# A nanobody against a HigB family toxin

The target is a bacterial HigB family toxin from a type II toxin-antitoxin system, possibly a single domain of it.

Target sequence: MSLPVNNEWETSLKAWYKITKAAKWEHLLDLRQTFPSADSVGTCIVFNIHGNKCRLITRINFKWQLVYTLHVLDHAEYDNGRWKNDCDCD

Starting nanobody: QVQLQESGGGLVQAGGSLRLSCAASGSIFRVAIVDWDRQAPGKQRELVATITLGGSTNYADSVKGRFTISRDNAKNTVYLQMNSLKPEDTAVYYCNAYIVDRNDVVAPYWGQGTQVTVSS

Computed backbone of the complex, before any changes:
Amino acid sequence: MSLPVNNEWETSLKAWYKITKAAKWEHLLDLRQTFPSADSVGTCIVFNIHGNKCRLITRINFKWQLVYTLHVLDHAEYDNGRWKNDCDCD
Amino acid sequence: QVQLQESGGGLVQAGGSLRLSCAASGSIFRVAIVDWDRQAPGKQRELVATITLGGSTNYADSVKGRFTISRDNAKNTVYLQMNSLKPEDTAVYYCNAYIVDRNDVVAPYWGQGTQVTVSS
């Protein structure tokens, strides 16, 4: 996992992973009860990690409870939008 | 600032019951997941039970059918109802919580532990 700021984000990303692994969300509204800032963009779901300083780009299959982490982006990387190329592939 | 306060431990005879509480206070937006762990003297810390914000639960095999984890979201409190207690359940019980603040920052918090002693 590539992090834009090393130790500052690692704790938050590990916490996100633990919550997500246990959550068994059925749809986007379920996961927004835990992470209200999560949003869908194409086939991706974007999480704010540690406020706006880190964005985690994922793909989630709710039927099979599969979570794919695609990118961990800083503010500039998120704003340039290149990560969206991975969100319409399917 | 978030604080976890455990309560409800104590001494109980085998076959008895205890209810542990883990109350979270402070600048709390959401309590996303709570674990109860335990550690007996000379043993590794083990996961006992988990509950998520959505209500999904999981239990260690050694406590299934005897322990029930539940939560009261209005009070930011999680309970562990422990029935049919055995001397083997003797341990320090810790609650650990992952809490999301208003900025979507998720951080772990842990309590200081509460002793449960089950006498034969």
């Amino acid at each position: 996992m590539s992090l834009p700021v090393n130790n500052e984000w690692e704790t938050s990303l590990k916490a996100w992973y633990k919550i997500t692994k246990a959550a068994k969300w059925e749809h986007l509204l379920d996961l927004r009860q835990t992470f209200p800032s999560a949003d869908s963009v194409g086939t991706c779901i974007v999480f704010n990690i540690h406020g706006n300083k880190c964005r985690l780009i994922t793909r989630i299959n709710f039927k099979w409870q599969l979570v794919y982490t695609l990118h961990v982006l800083d503010h500039a990387e998120y704003d340039n939008g290149r990560w969206k190329n991975d969100c319409d592939c399917d | 600032q978030v604080q976890l306060q455990e309560s409800g431990g104590g001494l109980v005879q085998a076959g008895g019951s205890l209810r542990l509480s883990c109350a979270a206070s402070g600048s709390i937006f959401r309590v996303a997941i709570v674990d109860w762990d335990r550690q007996a003297p000379g043993k590794q810390r083990e996961l006992v039970a988990t509950i998520t914000l959505g209500g999904s639960t999981n239990y260690a095999d050694s406590v299934k059918g005897r322990f029930t984890i539940s939560r009261d979201n209005a009070k930011n409190t999680v309970y562990l109802q422990m029935n049919s207690l055995k001397p083997e359940d003797t341990a320090v019980y810790y609650c650990n919580a992952y809490i999301v603040d208003r900025n979507d920052v998720v951080a772990p918090y842990w309590g200081q532990g509460t002793q449960v002693t089950v006498s034969s």

The target's site combines helical residues (T11, S12, A15, W16, K18, I19, A22, Q33, T34), loop residues (F35, P36, S37, G51) and a strand (N48, I49, H50). Each chain is numbered sequentially, without an antibody scheme.

All structures here are computed, and every binding outcome is a prediction drawn from them, not a measurement. Mutations are in the binder, and each mutant is built from and compared with the reference, the best design so far.

## The loops at the edge of the site

Could F29L, in CDR1, boost binding to the target?

Result: Yes, it likely boosts binding greatly, and this mutant becomes the reference. Leucine rests on target P36, as phenylalanine did. Binder D104 gains packing on target N48 and a backbone hydrogen bond with G51, while binder V106 gains one to target S12. Contacts with target A22, I19 and the S37 backbone are lost. The smaller side chain may let CDR3 settle closer to the strand.

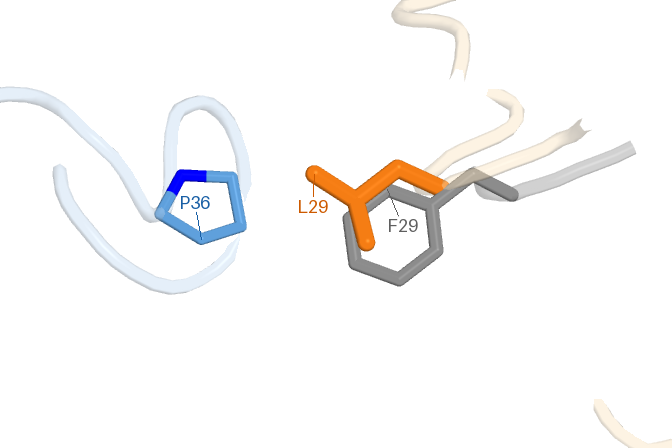
F29L beside target P36, with the old side chain gray, the new one orange and target residues blue. In every panel, a dashed line is a polar contact in that particular model; the text follows the consensus of the predictions, so the two can differ.

Is A107G, in CDR3, an upgrade over the reference?

Result: No, it is a predicted downgrade. Alanine only grazes target A15, and glycine grazes T11, but the pose shifts. Binder N103 gains contacts with target G51, while binder D104 loses its hydrogen bond to target S37 and its packing on N48. Glycine may loosen the loop.

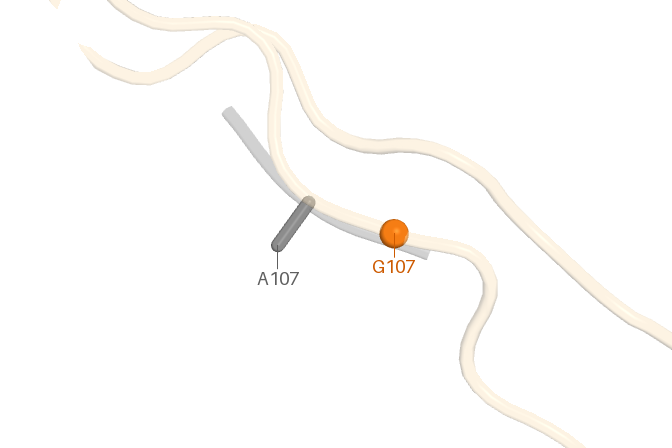
A107G, with the old binder laid onto the new pose and no target residue close enough to draw.

## CDR1 and the target's helices

Is binding better after R30H, A32K and I33N, all in CDR1?

Result: No, it is predicted to be far worse, with no reliable pose. In the reference, R30 hydrogen-bonds to the target's Q33 backbone, while binder A32 and I33 lie against target I19. Shortening the arginine or crowding a hydrophobic patch with polar groups could each be responsible.

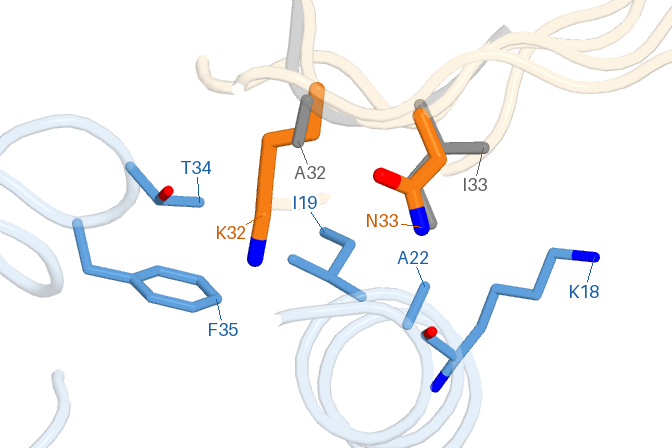
I33N and A32K laid onto the earlier pose, near target K18, I19, A22, T34 and F35.

Is the effect of A32M alone on affinity positive, negative or null?

Result: Strongly negative, by prediction. Methionine keeps alanine's contact with target I19 and adds T34, but binder R30 loses its packing on target T34 and P36, and CDR2's L53 loses T34. The long side chain seems to displace its neighbors.

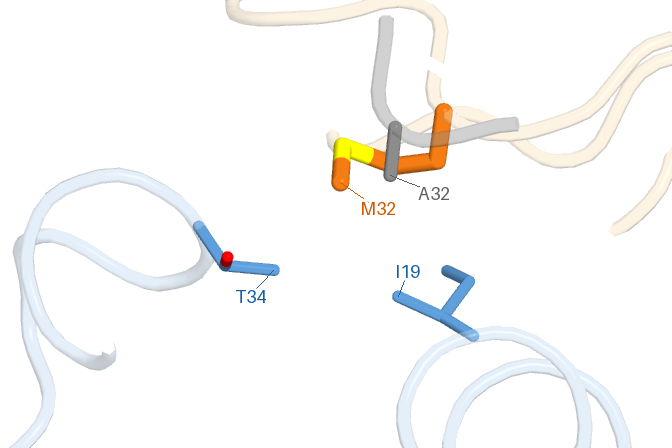
A32M beside target I19 and T34.

Does binding rise after I33G?

Result: No, predicted binding falls sharply, and the model cannot place the binder with confidence. Isoleucine packs against target K18 and I19. Glycine has no side chain to cover that surface, which suggests this position needs some hydrophobic bulk.

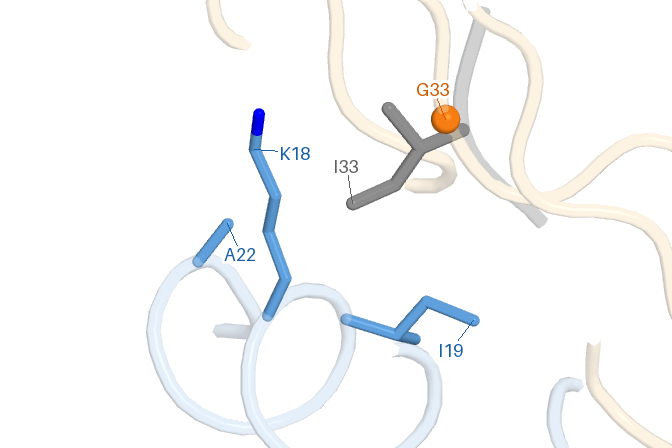
I33G near target K18, I19 and A22.

Could A32P and I33V, with N103R in CDR3, boost binding?

Result: Yes, they likely do, and all three are carried into a new reference. Proline contacts target T34 as well as I19, while valine keeps I19 and gives up K18. Arginine, like asparagine, only brushes target G51. Binder R30 and L53 lose packing on target T34, as with methionine, but R30 keeps P36. Compact proline may fit better and stiffen CDR1, though no mutation can be credited separately.

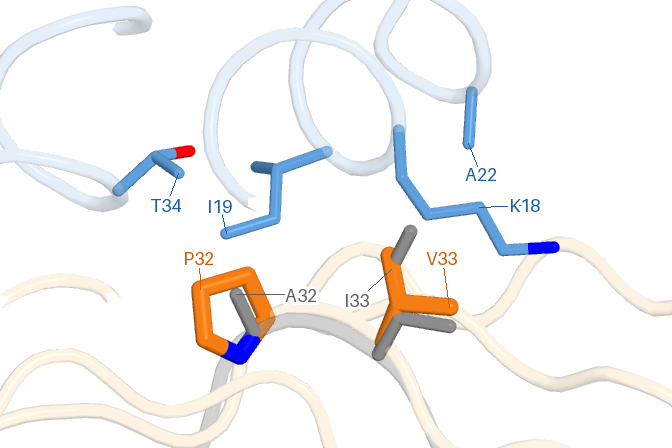
I33V and A32P near target K18, I19, A22 and T34.

## Contacts across the CDRs

Are I28V in CDR1, with A107G and P108E in CDR3, an upgrade?

Result: No, they are a predicted sideways move, and the reference stays. Binder position 28 makes no steady contact, and 107 still grazes target A15. Glutamate gives up proline's packing on target T11, while CDR2's T52 gains target A22. The contacts do not explain why glycine is tolerated here.

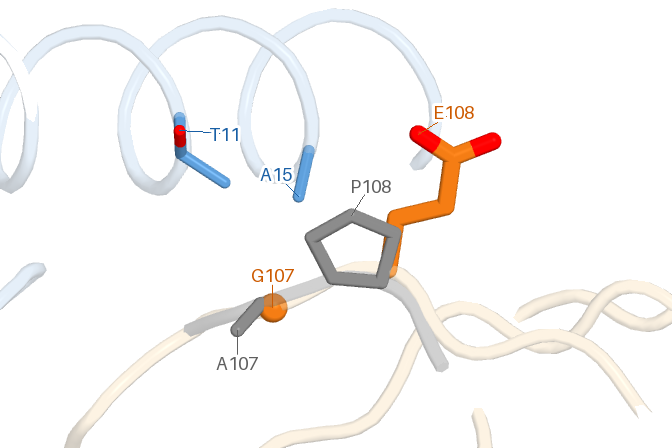
P108E and A107G near target T11 and A15.

Is binding better after L29R and P32N in CDR1, with Y98N in CDR3?

Result: No, it is predicted to be much worse, and no dependable pose emerges. Binder L29 covers target P36, P32 meets target I19 and T34, and Y98 spans target A15, K18 and I19. Polar replacements probably suit these largely nonpolar contacts poorly, but their shares of the loss are unknown.

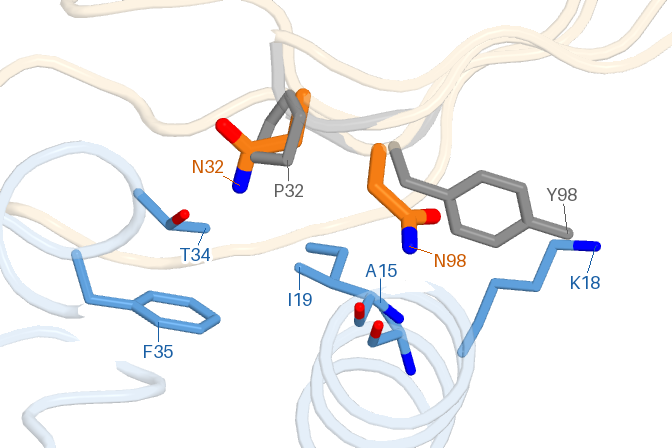
Y98N and P32N laid onto the earlier pose, near target A15, K18, I19, T34 and F35.

What effect do R30G and D35Y in CDR1, with D104L in CDR3, have on affinity?

Result: A strongly negative predicted effect, with the binder's placement uncertain. Glycine cannot supply arginine's side-chain contacts at target Q33 and P36. Tyrosine cannot form aspartate's salt bridge with target K18, and leucine's side chain cannot hydrogen-bond to target S37. Any of these losses could matter.

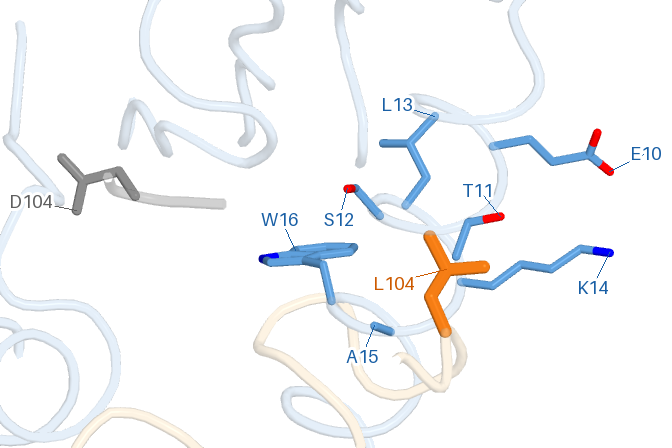
D104L laid onto the earlier pose, with target residues E10 through W16.

Does binding rise after P32N, with V105Y and V106L in CDR3?

Result: No, it is expected to fall steeply, and no trustworthy complex forms. In the reference, V105 rests on target H50. Binder V106 nestles among target A15, W16, F35 and I49, with backbone hydrogen bonds to S12 and I49. Larger residues may not fit, although asparagine beside target I19 could also be responsible.

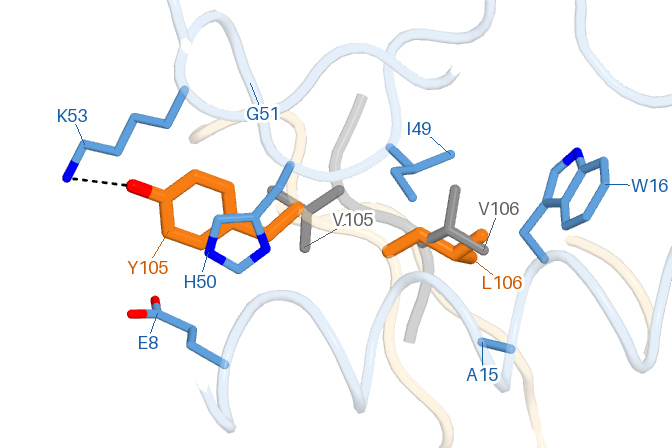
V106L and V105Y near target A15, W16, I49, H50 and G51.

Could D35Q, L53S and V100T, one in each CDR, boost binding?

Result: No, they likely reduce it greatly, leaving the pose unresolved. Glutamine lacks the charge that pairs with target K18, and threonine puts a hydroxyl where valine meets target F35. Binder L53 only skims target Q33 and T34, so the other mutations are likelier causes.

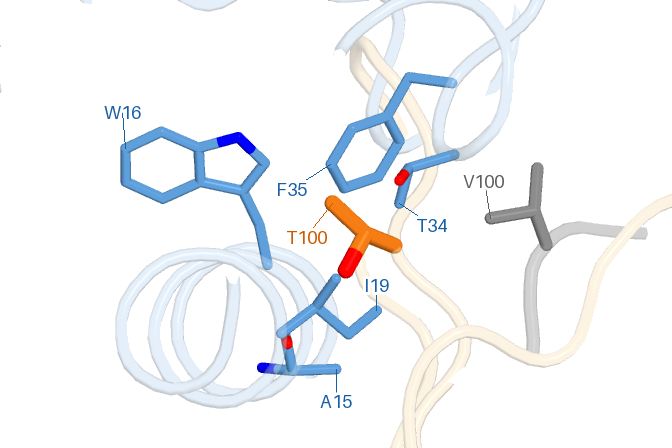
V100T laid onto the earlier pose, near target A15, W16, I19, T34 and F35.

Are L29S and P32A, with V105N, an upgrade?

Result: No, they are a predicted downgrade. Serine scarcely reaches target P36, and alanine keeps target I19 but loses T34. Asparagine trades packing on target H50 for a hydrogen bond to the G51 backbone. Binder R30 and L53 regain target T34, and T52 gains A22, apparently too little to offset the lost packing.

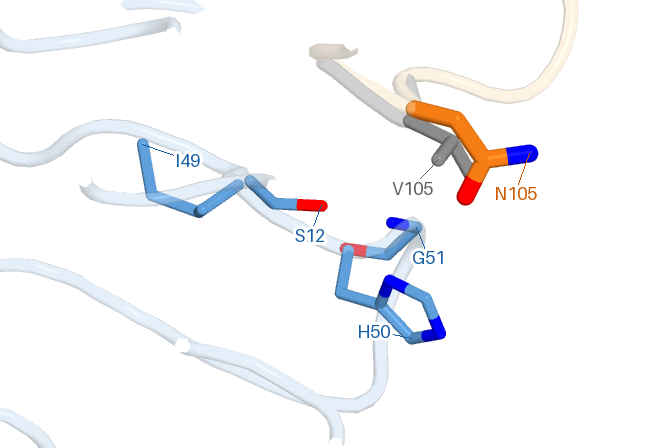
V105N near target S12, I49, H50 and G51.

## CDR3 and the CDR1 flanks

Is binding better after V100I?

Result: Not better; predicted binding is about unchanged, so valine stays. Isoleucine also packs on target F35, but binder V106 loses its own contact there. The extra carbon seems merely to redistribute the packing.

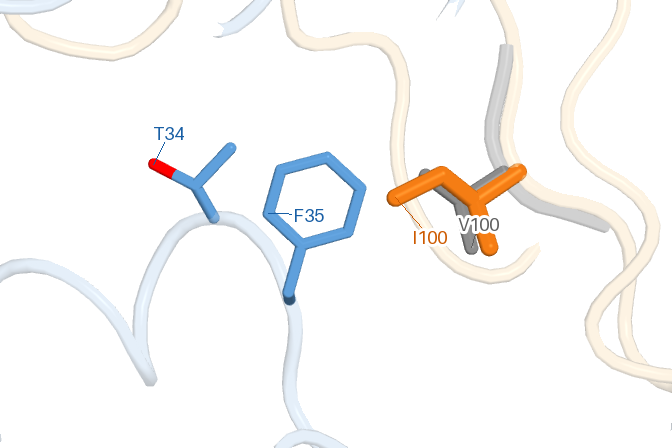
V100I beside target T34 and F35.

Is the effect of I28V alone positive, negative or null?

Result: Essentially null, by prediction, and the reference is kept. Neither residue makes lasting contact with the target, so this small trim probably leaves the interface alone.

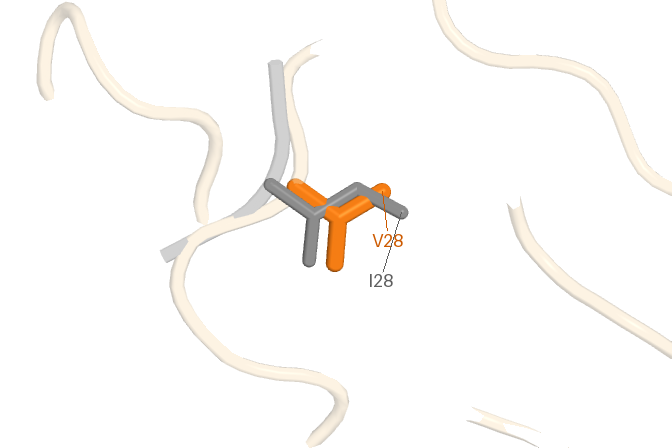
I28V, with no target residue close enough to draw.

Does binding rise after A107G alone on the current reference?

Result: No, predicted binding drops sharply, with no credible pose. Alanine's faint contact with target A15 cannot explain this. Glycine may unsettle the backbone next to binder V106, but its tolerance alongside I28V and P108E shows that any such effect depends on context.

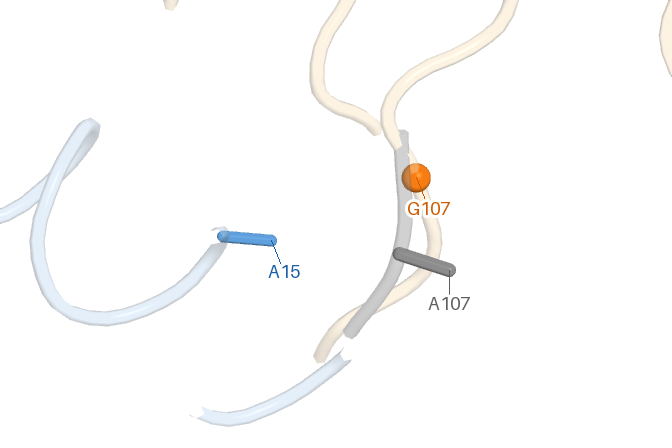
A107G beside target A15.

Could D35K, with D104E and P108I, boost binding?

Result: No, they likely reduce it severely, and the model finds no convincing pose. Lysine puts a positive charge opposite target K18. Glutamate lengthens a side chain fitted against target S37 and N48, and isoleucine replaces the proline on target T11. Charge repulsion is a plausible cause, though it is not isolated.

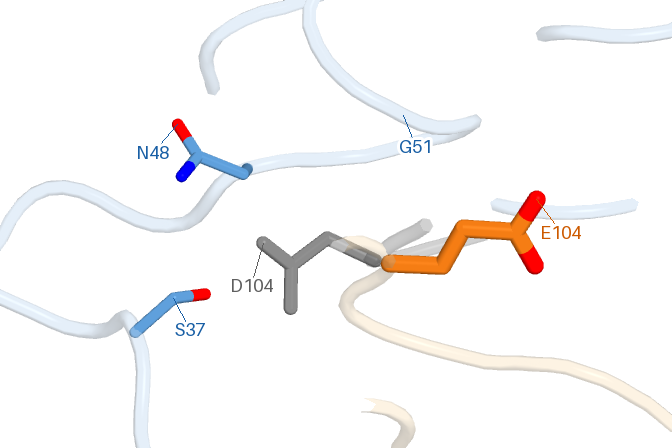
D104E near target S37, N48 and G51.

## What the target wants

The best design carries F29L, A32P, I33V and N103R. It has a confidently modeled interface and is predicted to bind far better than the starting nanobody.

Final sequence: QVQLQESGGGLVQAGGSLRLSCAASGSILRVPVVDWDRQAPGKQRELVATITLGGSTNYADSVKGRFTISRDNAKNTVYLQMNSLKPEDTAVYYCNAYIVDRRDVVAPYWGQGTQVTVSS

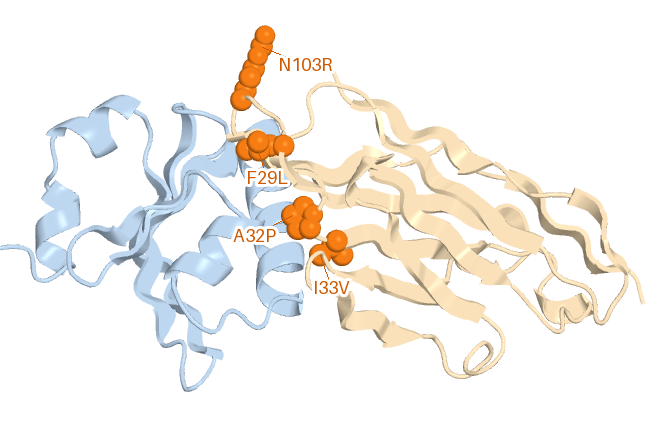
The final complex, with the target pale blue, the binder pale orange and side chains that differ from the start as orange spheres.

In CDR1, the predictions favor modest hydrophobic side chains: leucine over phenylalanine at binder position 29 against target P36, and compact proline at 32 with valine at 33 against target I19. They also favor keeping binder R30 at the target's Q33 backbone and D35 opposite target K18.

In CDR3, they favor keeping Y98 across the target helix, valine or isoleucine at 100 against target F35, and D104, V105 and V106 along the target's strand, where backbone hydrogen bonds accompany close packing. Support for most of these residues comes from combined mutations, so their individual importance is uncertain.

On their own, methionine at binder position 32 and glycine at 33 or 107 lower predicted binding and are best avoided. Combinations that make the hydrophobic contacts polar or remove the charge at binder position 35 also fare poorly in the models.